Nanobody variants against small, acid-soluble spore protein H

Target, small, acid-soluble spore protein H from Bacillales: MNTQRAKEIAESPRMIHVTYNGMPIFIQHVDEEQDMARIYPLDNPEHEQEVPVRQLKEENKEHF

Starting nanobody: AVQLQASGGGFVQPGGSLRLSCAASGFTVYRYTMGWFRQAPGKEREFVSAIRAKIYRTYYADSVKGRFTISRDNSKNTVYLQMNSLRAEDTATYYCAAVKWDPGDVTDPSEYDYWGQGTQVTVSS

Backbone model:
Amino acid sequence: MNTQRAKEIAESPRMIHVTYNGMPIFIQHVDEEQDMARIYPLDNPEHEQEVPVRQLKEENKEHF
Amino acid sequence: AVQLQASGGGFVQPGGSLRLSCAASGFTVYRYTMGWFRQAPGKEREFVSAIRAKIYRTYYADSVKGRFTISRDNSKNTVYLQMNSLRAEDTATYYCAAVKWDPGDVTDPSEYDYWGQGTQVTVSS
């Protein structure tokens, strides 16, 4: 995803579904100058990491 | 046992200020999203403010923006709501609430697992 969208997601009061390499994550912070995000896995919130924003994928949960 | 103790309510004139406190026990507030909600008689509980776990990201209902400030003191395991420029319509029972990490919607009371008993705020005209 692009960095502006990642920042919008991180600031939203509603959780928007995002994955990193297929793993569901929460975006804690976006560094717009470096295009990096600090994230954590939803099932393991103690394991924070910084990843390139372009490697994050916004998911659409609607499947038919 | 997890407990939230809200305090600091009272009677105040319009334009006055109060500071509410929410002291937590049984968990560390740093790892929880903490929220303030209020309910006036005959009305539904409404969102006032929230602060996310671990980071200083805050949210406010439009009706309180610029007048209320949420803060967290990790050393005291306590969350505060500073209420300035109080109005009659701010009269309510104020509740603090908690949920571990980050809820699906910080403004939705059903997302919060733990609730305090509330503290009454009355703004007399």

The site spans the target's A10 to M15 stretch, the strand residues F26, Q28 and Y40, and a loop carrying P45, E46 and E48. The binder meets it mainly through CDR2 and CDR3. Numbering is sequential along each chain and follows no antibody scheme, and all mutations are in the binder. Nothing here is measured; structures and outcomes alike are computed predictions.

The first variant pairs W101G with G104K in CDR3. W101 rests against target P45 and E46, and G104 shares a backbone hydrogen bond with target M15. The pair is predicted to reduce binding. No reliable bound arrangement emerges, so the contacts cannot assign blame, and the starting design remains the current lead.

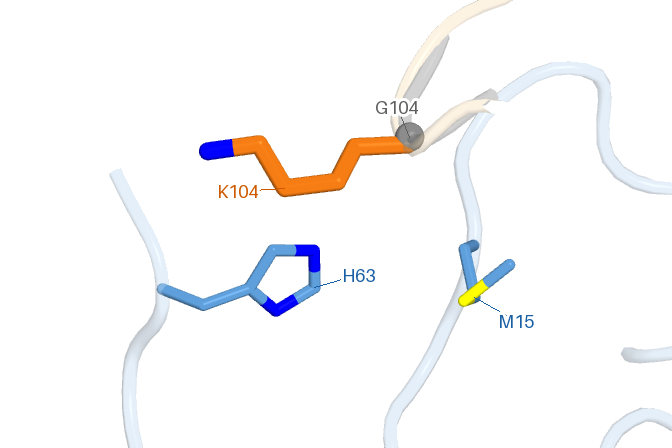
G104K near target M15 and H63, with the old side chain gray, the new one orange and target residues blue. Only one of the repeated predictions is pictured each time, with dashes for its possible hydrogen bonds; the text counts only contacts that most of the models share.

W101D alone replaces the ring lying on target P45 and E46. Should the binder carry it, affinity is expected to fall. The complex is uncertain, but the mutation removes a broad packing surface and would put an acid near target E46, both plausible costs.

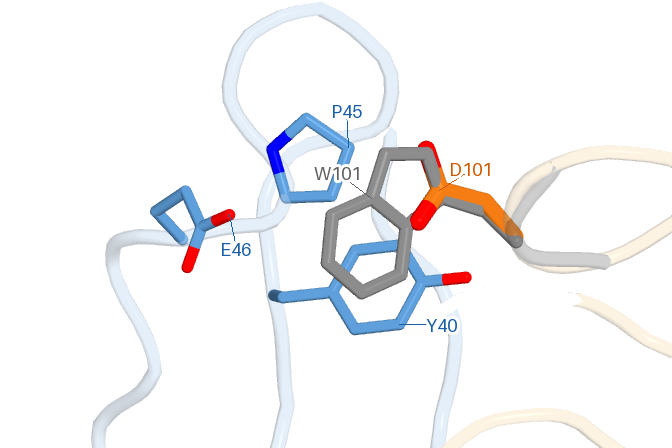
W101D laid onto the earlier design's pose, with target Y40, P45 and E46.

K54G removes a CDR2 salt bridge to target E48, while W101Y shrinks the ring on target P45 and E46. Following both, the binder is modelled to bind more weakly. It finds no dependable placement, and either mutation could be responsible.

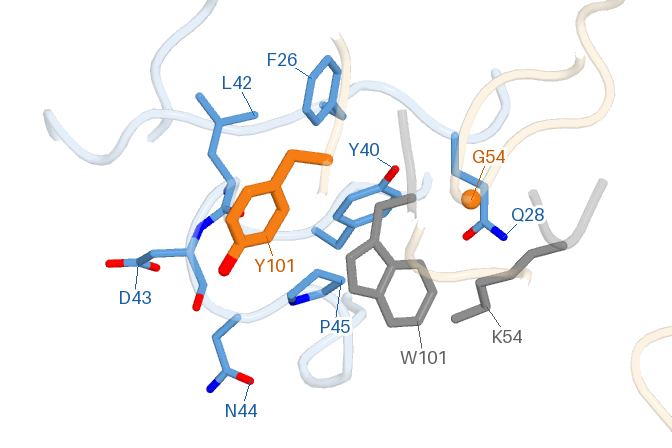
W101Y and K54G with target residues including F26, Q28, Y40 and P45.

G104K by itself adds a side chain where the binder's backbone pairs with target M15. Versus the current lead, this variant is probably the stronger binder, and it is carried forward. The hydrogen bond persists, and no new contact explains the gain. The result points to W101G as the harmful half of the first variant.

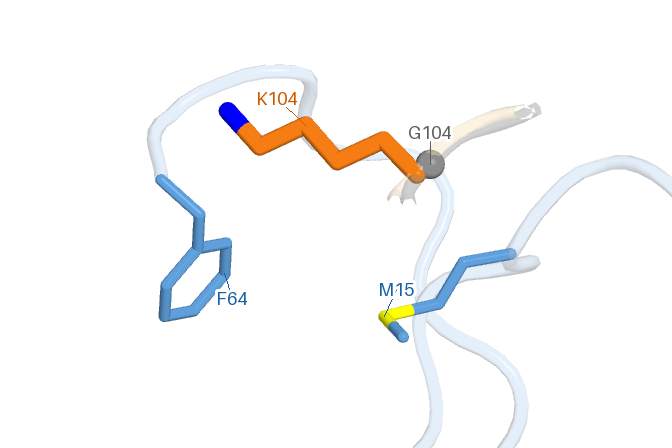
G104K beside target M15 and F64.

K54A comes with Y59W. K54 pairs with target E48, while Y59 hydrogen bonds to the backbone of target E11 and S12 and lies against E11 to P13. The prediction is sharply reduced binding, with no well-defined complex. The lost charge, a bulkier ring without the hydroxyl, or both may be at fault.

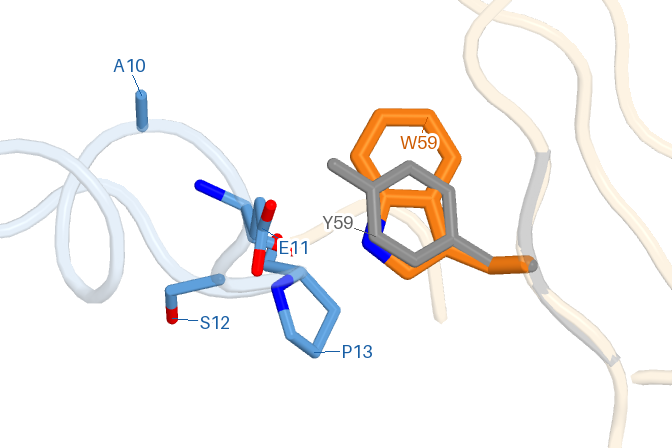
Y59W laid onto the earlier design's pose, with target A10 to P13.

W101V puts a small branched side chain where tryptophan covers target P45 and E46. With it, affinity is expected to fall steeply. No trustworthy arrangement is found, but hydrophobic character alone seems insufficient, perhaps because valine lacks the ring's reach and flat face.

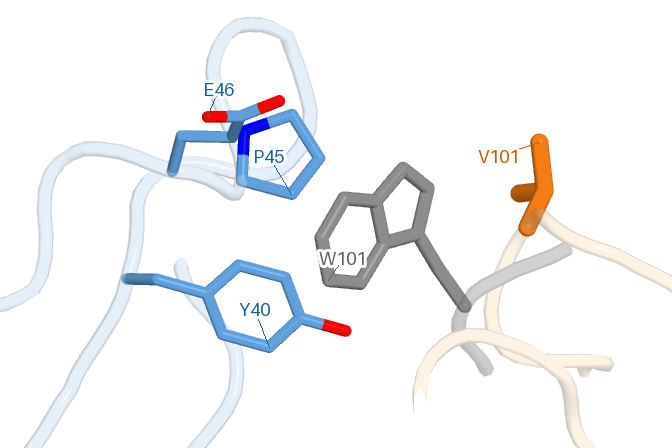
W101V laid onto the earlier design's pose, with target Y40, P45 and E46.

R52I and I55D both alter CDR2. R52 hydrogen bonds to the backbone of target S12 and P13 and leans on F26, while I55 touches target Q28. After these mutations, predicted binding is far weaker and the placement unresolved. Isoleucine cannot supply arginine's side-chain hydrogen bonds, and aspartate brings charge to a packing position; either could matter.

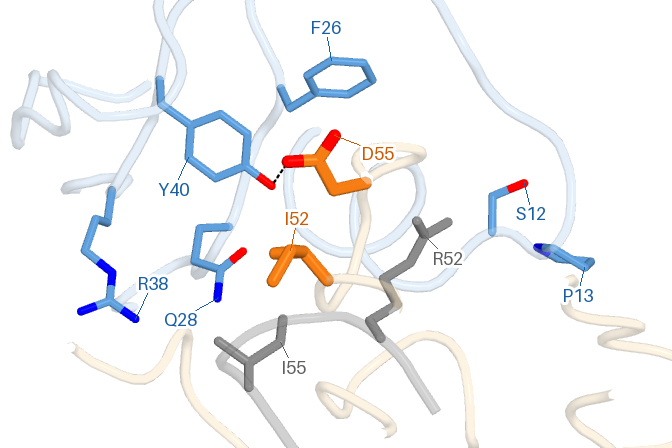
R52I and I55D with target S12, P13, F26, Q28, R38 and Y40.

R57L is combined with K104V. R57 hydrogen bonds to the backbone of target A10 and Q28 and lies along A10 and E11, while K104 pairs with the backbone of target M15. Against the current lead, this is probably a much weaker binder. Its geometry is uncertain. Losing the arginine's link between helix and strand is a plausible cause, though K104V may contribute.

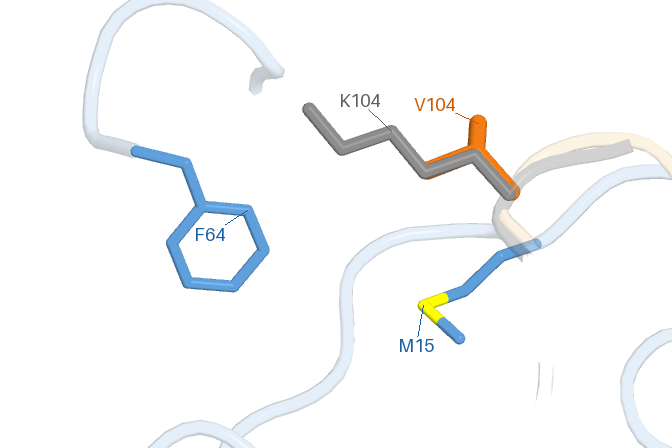
K104V beside target M15 and F64.

Y59H and W101Y shrink two rings, the first on target E11 to P13 and the second on target P45 and E46. Together they are predicted to reduce binding greatly. No convincing complex forms, which suggests that aromatic character alone is not enough at one or both positions.

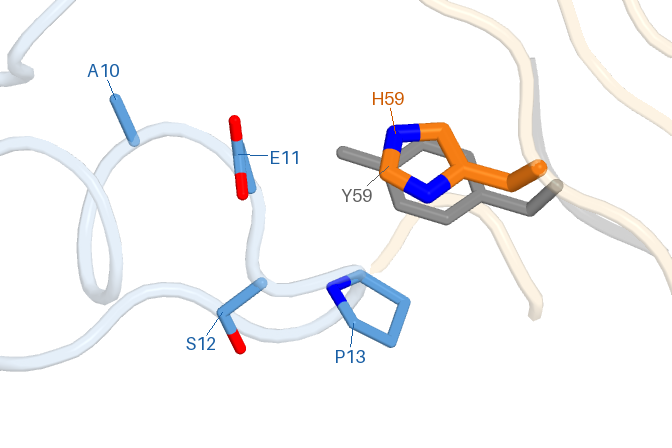
Y59H with target A10, E11, S12 and P13.

I55V trims the side chain on target Q28, and T107L changes a CDR3 residue that only grazes target P13. Should the binder carry both, its predicted affinity rises, and this variant becomes the current lead. V55 keeps the Q28 contact, L107 sits against P13, and binder K54 gains packing with target E48. Leucine's nonpolar fit against the proline may explain the gain, but neither mutation is tested alone.

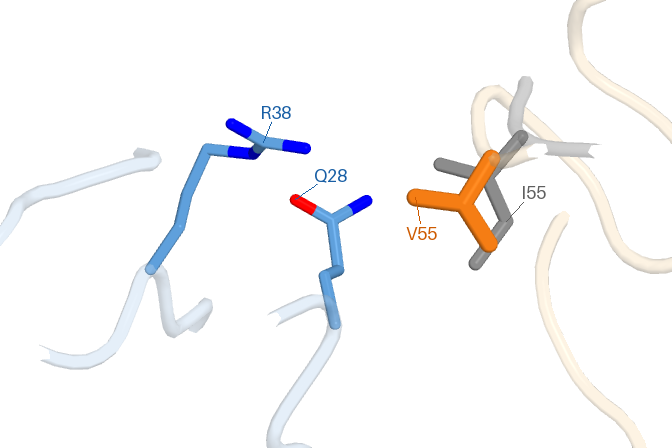
I55V beside target Q28 and R38.

K104R replaces a lysine that, in the current lead, touches target F64 and pairs with the backbone of M15. Following it, the binder is modelled to bind about as strongly as before, so lysine stays. Arginine keeps the backbone bond but loses the F64 contact, suggesting that this contact matters little.

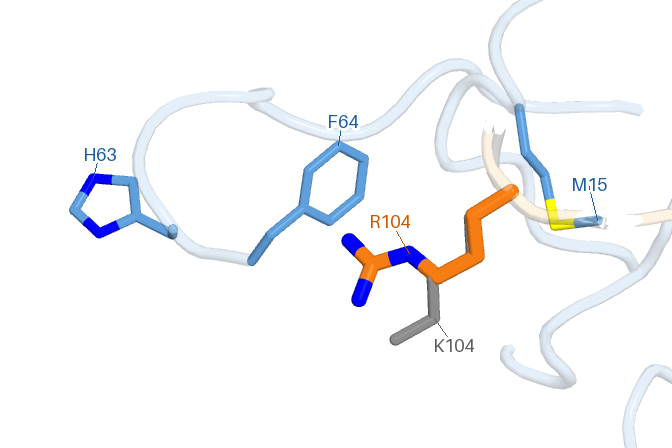
K104R with target M15, H63 and F64.

P103W replaces a CDR3 proline that just brushes target M15. Versus the current lead, it is probably a far weaker binder. The tryptophan only skims target S12, P13 and F26. Binder R52 gains a hydrogen bond to the backbone of target A10, but R57 loses its bond to target Q28, and K54 and D102 lose packing on target E48 and F26 respectively. Proline may shape the loop, or the large ring may displace its neighbours.

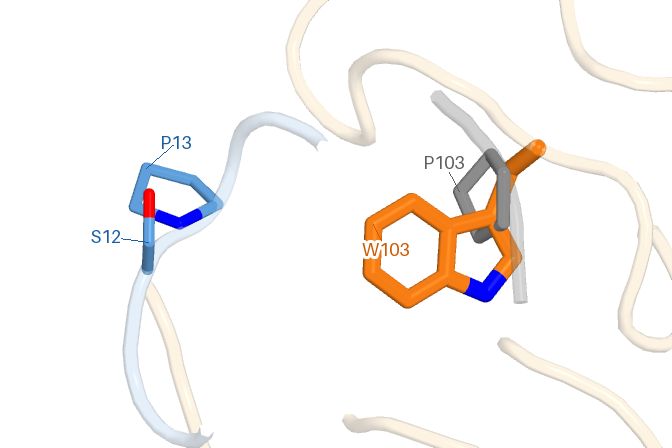
P103W beside target S12 and P13.

R52T accompanies V106Y. R52 engages target S12, P13 and F26, while V106 both nestles against target P13 and shares a backbone hydrogen bond with it. The predicted effect is a large loss of binding, with no settled placement. Threonine may be too short to stand in for arginine, and tyrosine may crowd the proline.

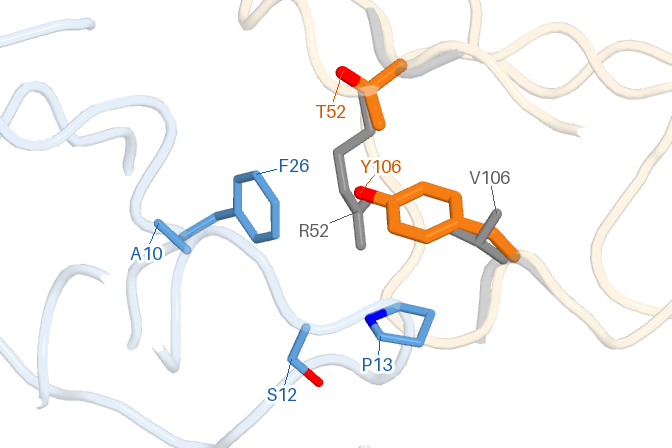
R52T and V106Y laid onto the earlier design's pose, with target A10, S12, P13 and F26.

V55K puts a long, charged side chain where valine meets target Q28. If the binder carries it, affinity is expected to drop. K55 makes no lasting target contact, although binder Y56 gains a hydrogen bond to target R38. That bond apparently fails to repay the lost packing.

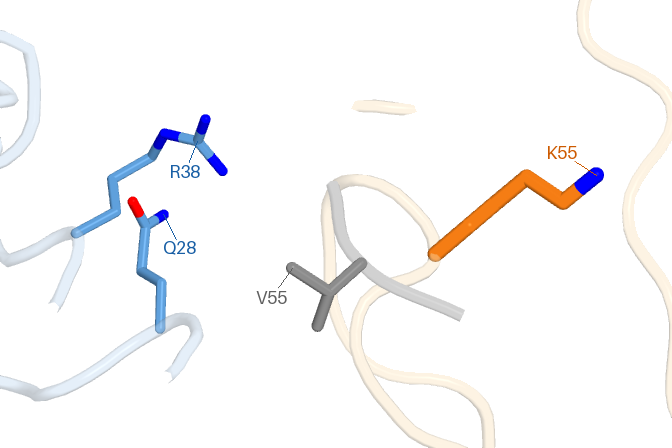
V55K beside target Q28 and R38.

W101Y is paired with D102R. In the current lead, W101 covers target Y40, P45 and E46, while D102 touches target F26 and hydrogen bonds to Y40. Following both mutations, computed binding is much weaker. Y101 keeps P45 and hydrogen bonds to E46, but R102 hardly reaches target M15 and Y40. Binder K54 trades packing on target E48 for a bond to the P45 backbone. Lost contact with F26 and Y40 is a likely cost, which cannot be pinned on one mutation.

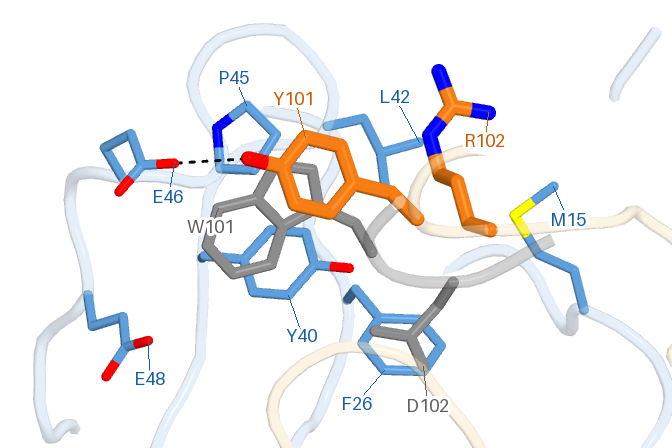
W101Y and D102R with target residues including M15, F26, Y40, P45 and E46.

R31I in CDR1 comes with D105E in CDR3. Both old residues form salt bridges in the starting design, but in the current lead R31 only grazes target E46, and D105 scarcely meets target P13 and R14. This variant is probably the stronger binder, and both mutations are kept. I31 has no stable target contact, while E105 lies against R14. Glutamate's extra reach may help, though its share is not isolated.

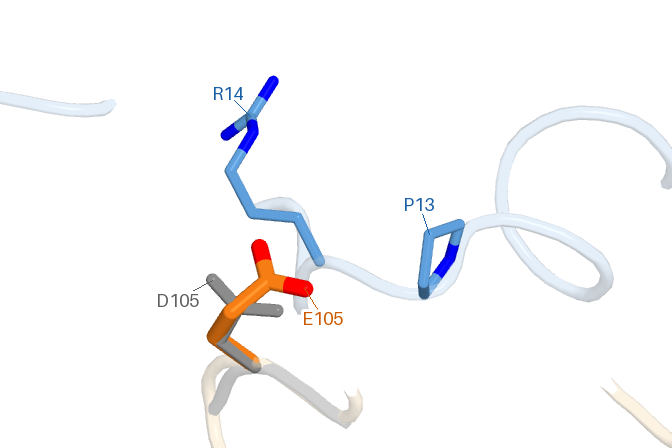
D105E beside target P13 and R14.

The best design overall carries R31I, I55V, G104K, D105E and T107L. It is predicted to bind far better than the start, with a confidently modelled interface.

Final sequence: AVQLQASGGGFVQPGGSLRLSCAASGFTVYIYTMGWFRQAPGKEREFVSAIRAKVYRTYYADSVKGRFTISRDNSKNTVYLQMNSLRAEDTATYYCAAVKWDPKEVLDPSEYDYWGQGTQVTVSS

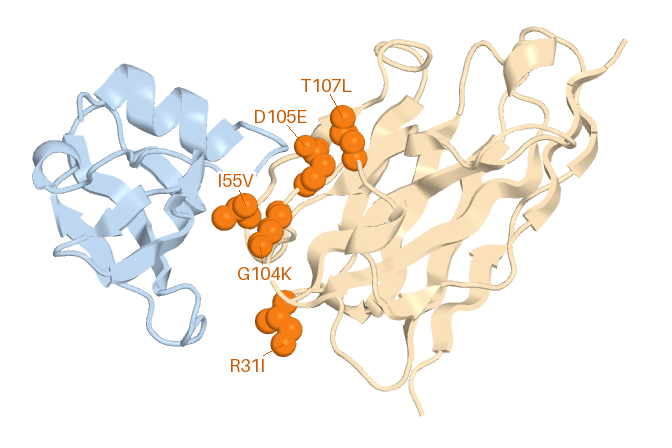
The whole final complex, with the target pale blue, the binder pale orange and side chains that differ from the start as orange spheres.

The predictions favor a binder that hydrogen bonds to the target's backbone from A10 to M15, through the side chains of R52, R57 and Y59 and the backbone at positions 104 and 106. Those three side chains are changed only in double mutants, so their individual weights are uncertain. Nearby, the favored binder has lysine or arginine at 104, glutamate at 105 against target R14, and valine at 106 and leucine at 107 against target P13.

Across the rest of the site, the predictions favor tryptophan at 101 over target P45 and E46, aspartate at 102 by target F26 and Y40, lysine at 54 facing target E48, and a compact nonpolar residue at 55 on target Q28. They argue against small or acidic residues at 101, charge at 55, a bulky ring in place of P103, and combinations that strip out the CDR2 arginines.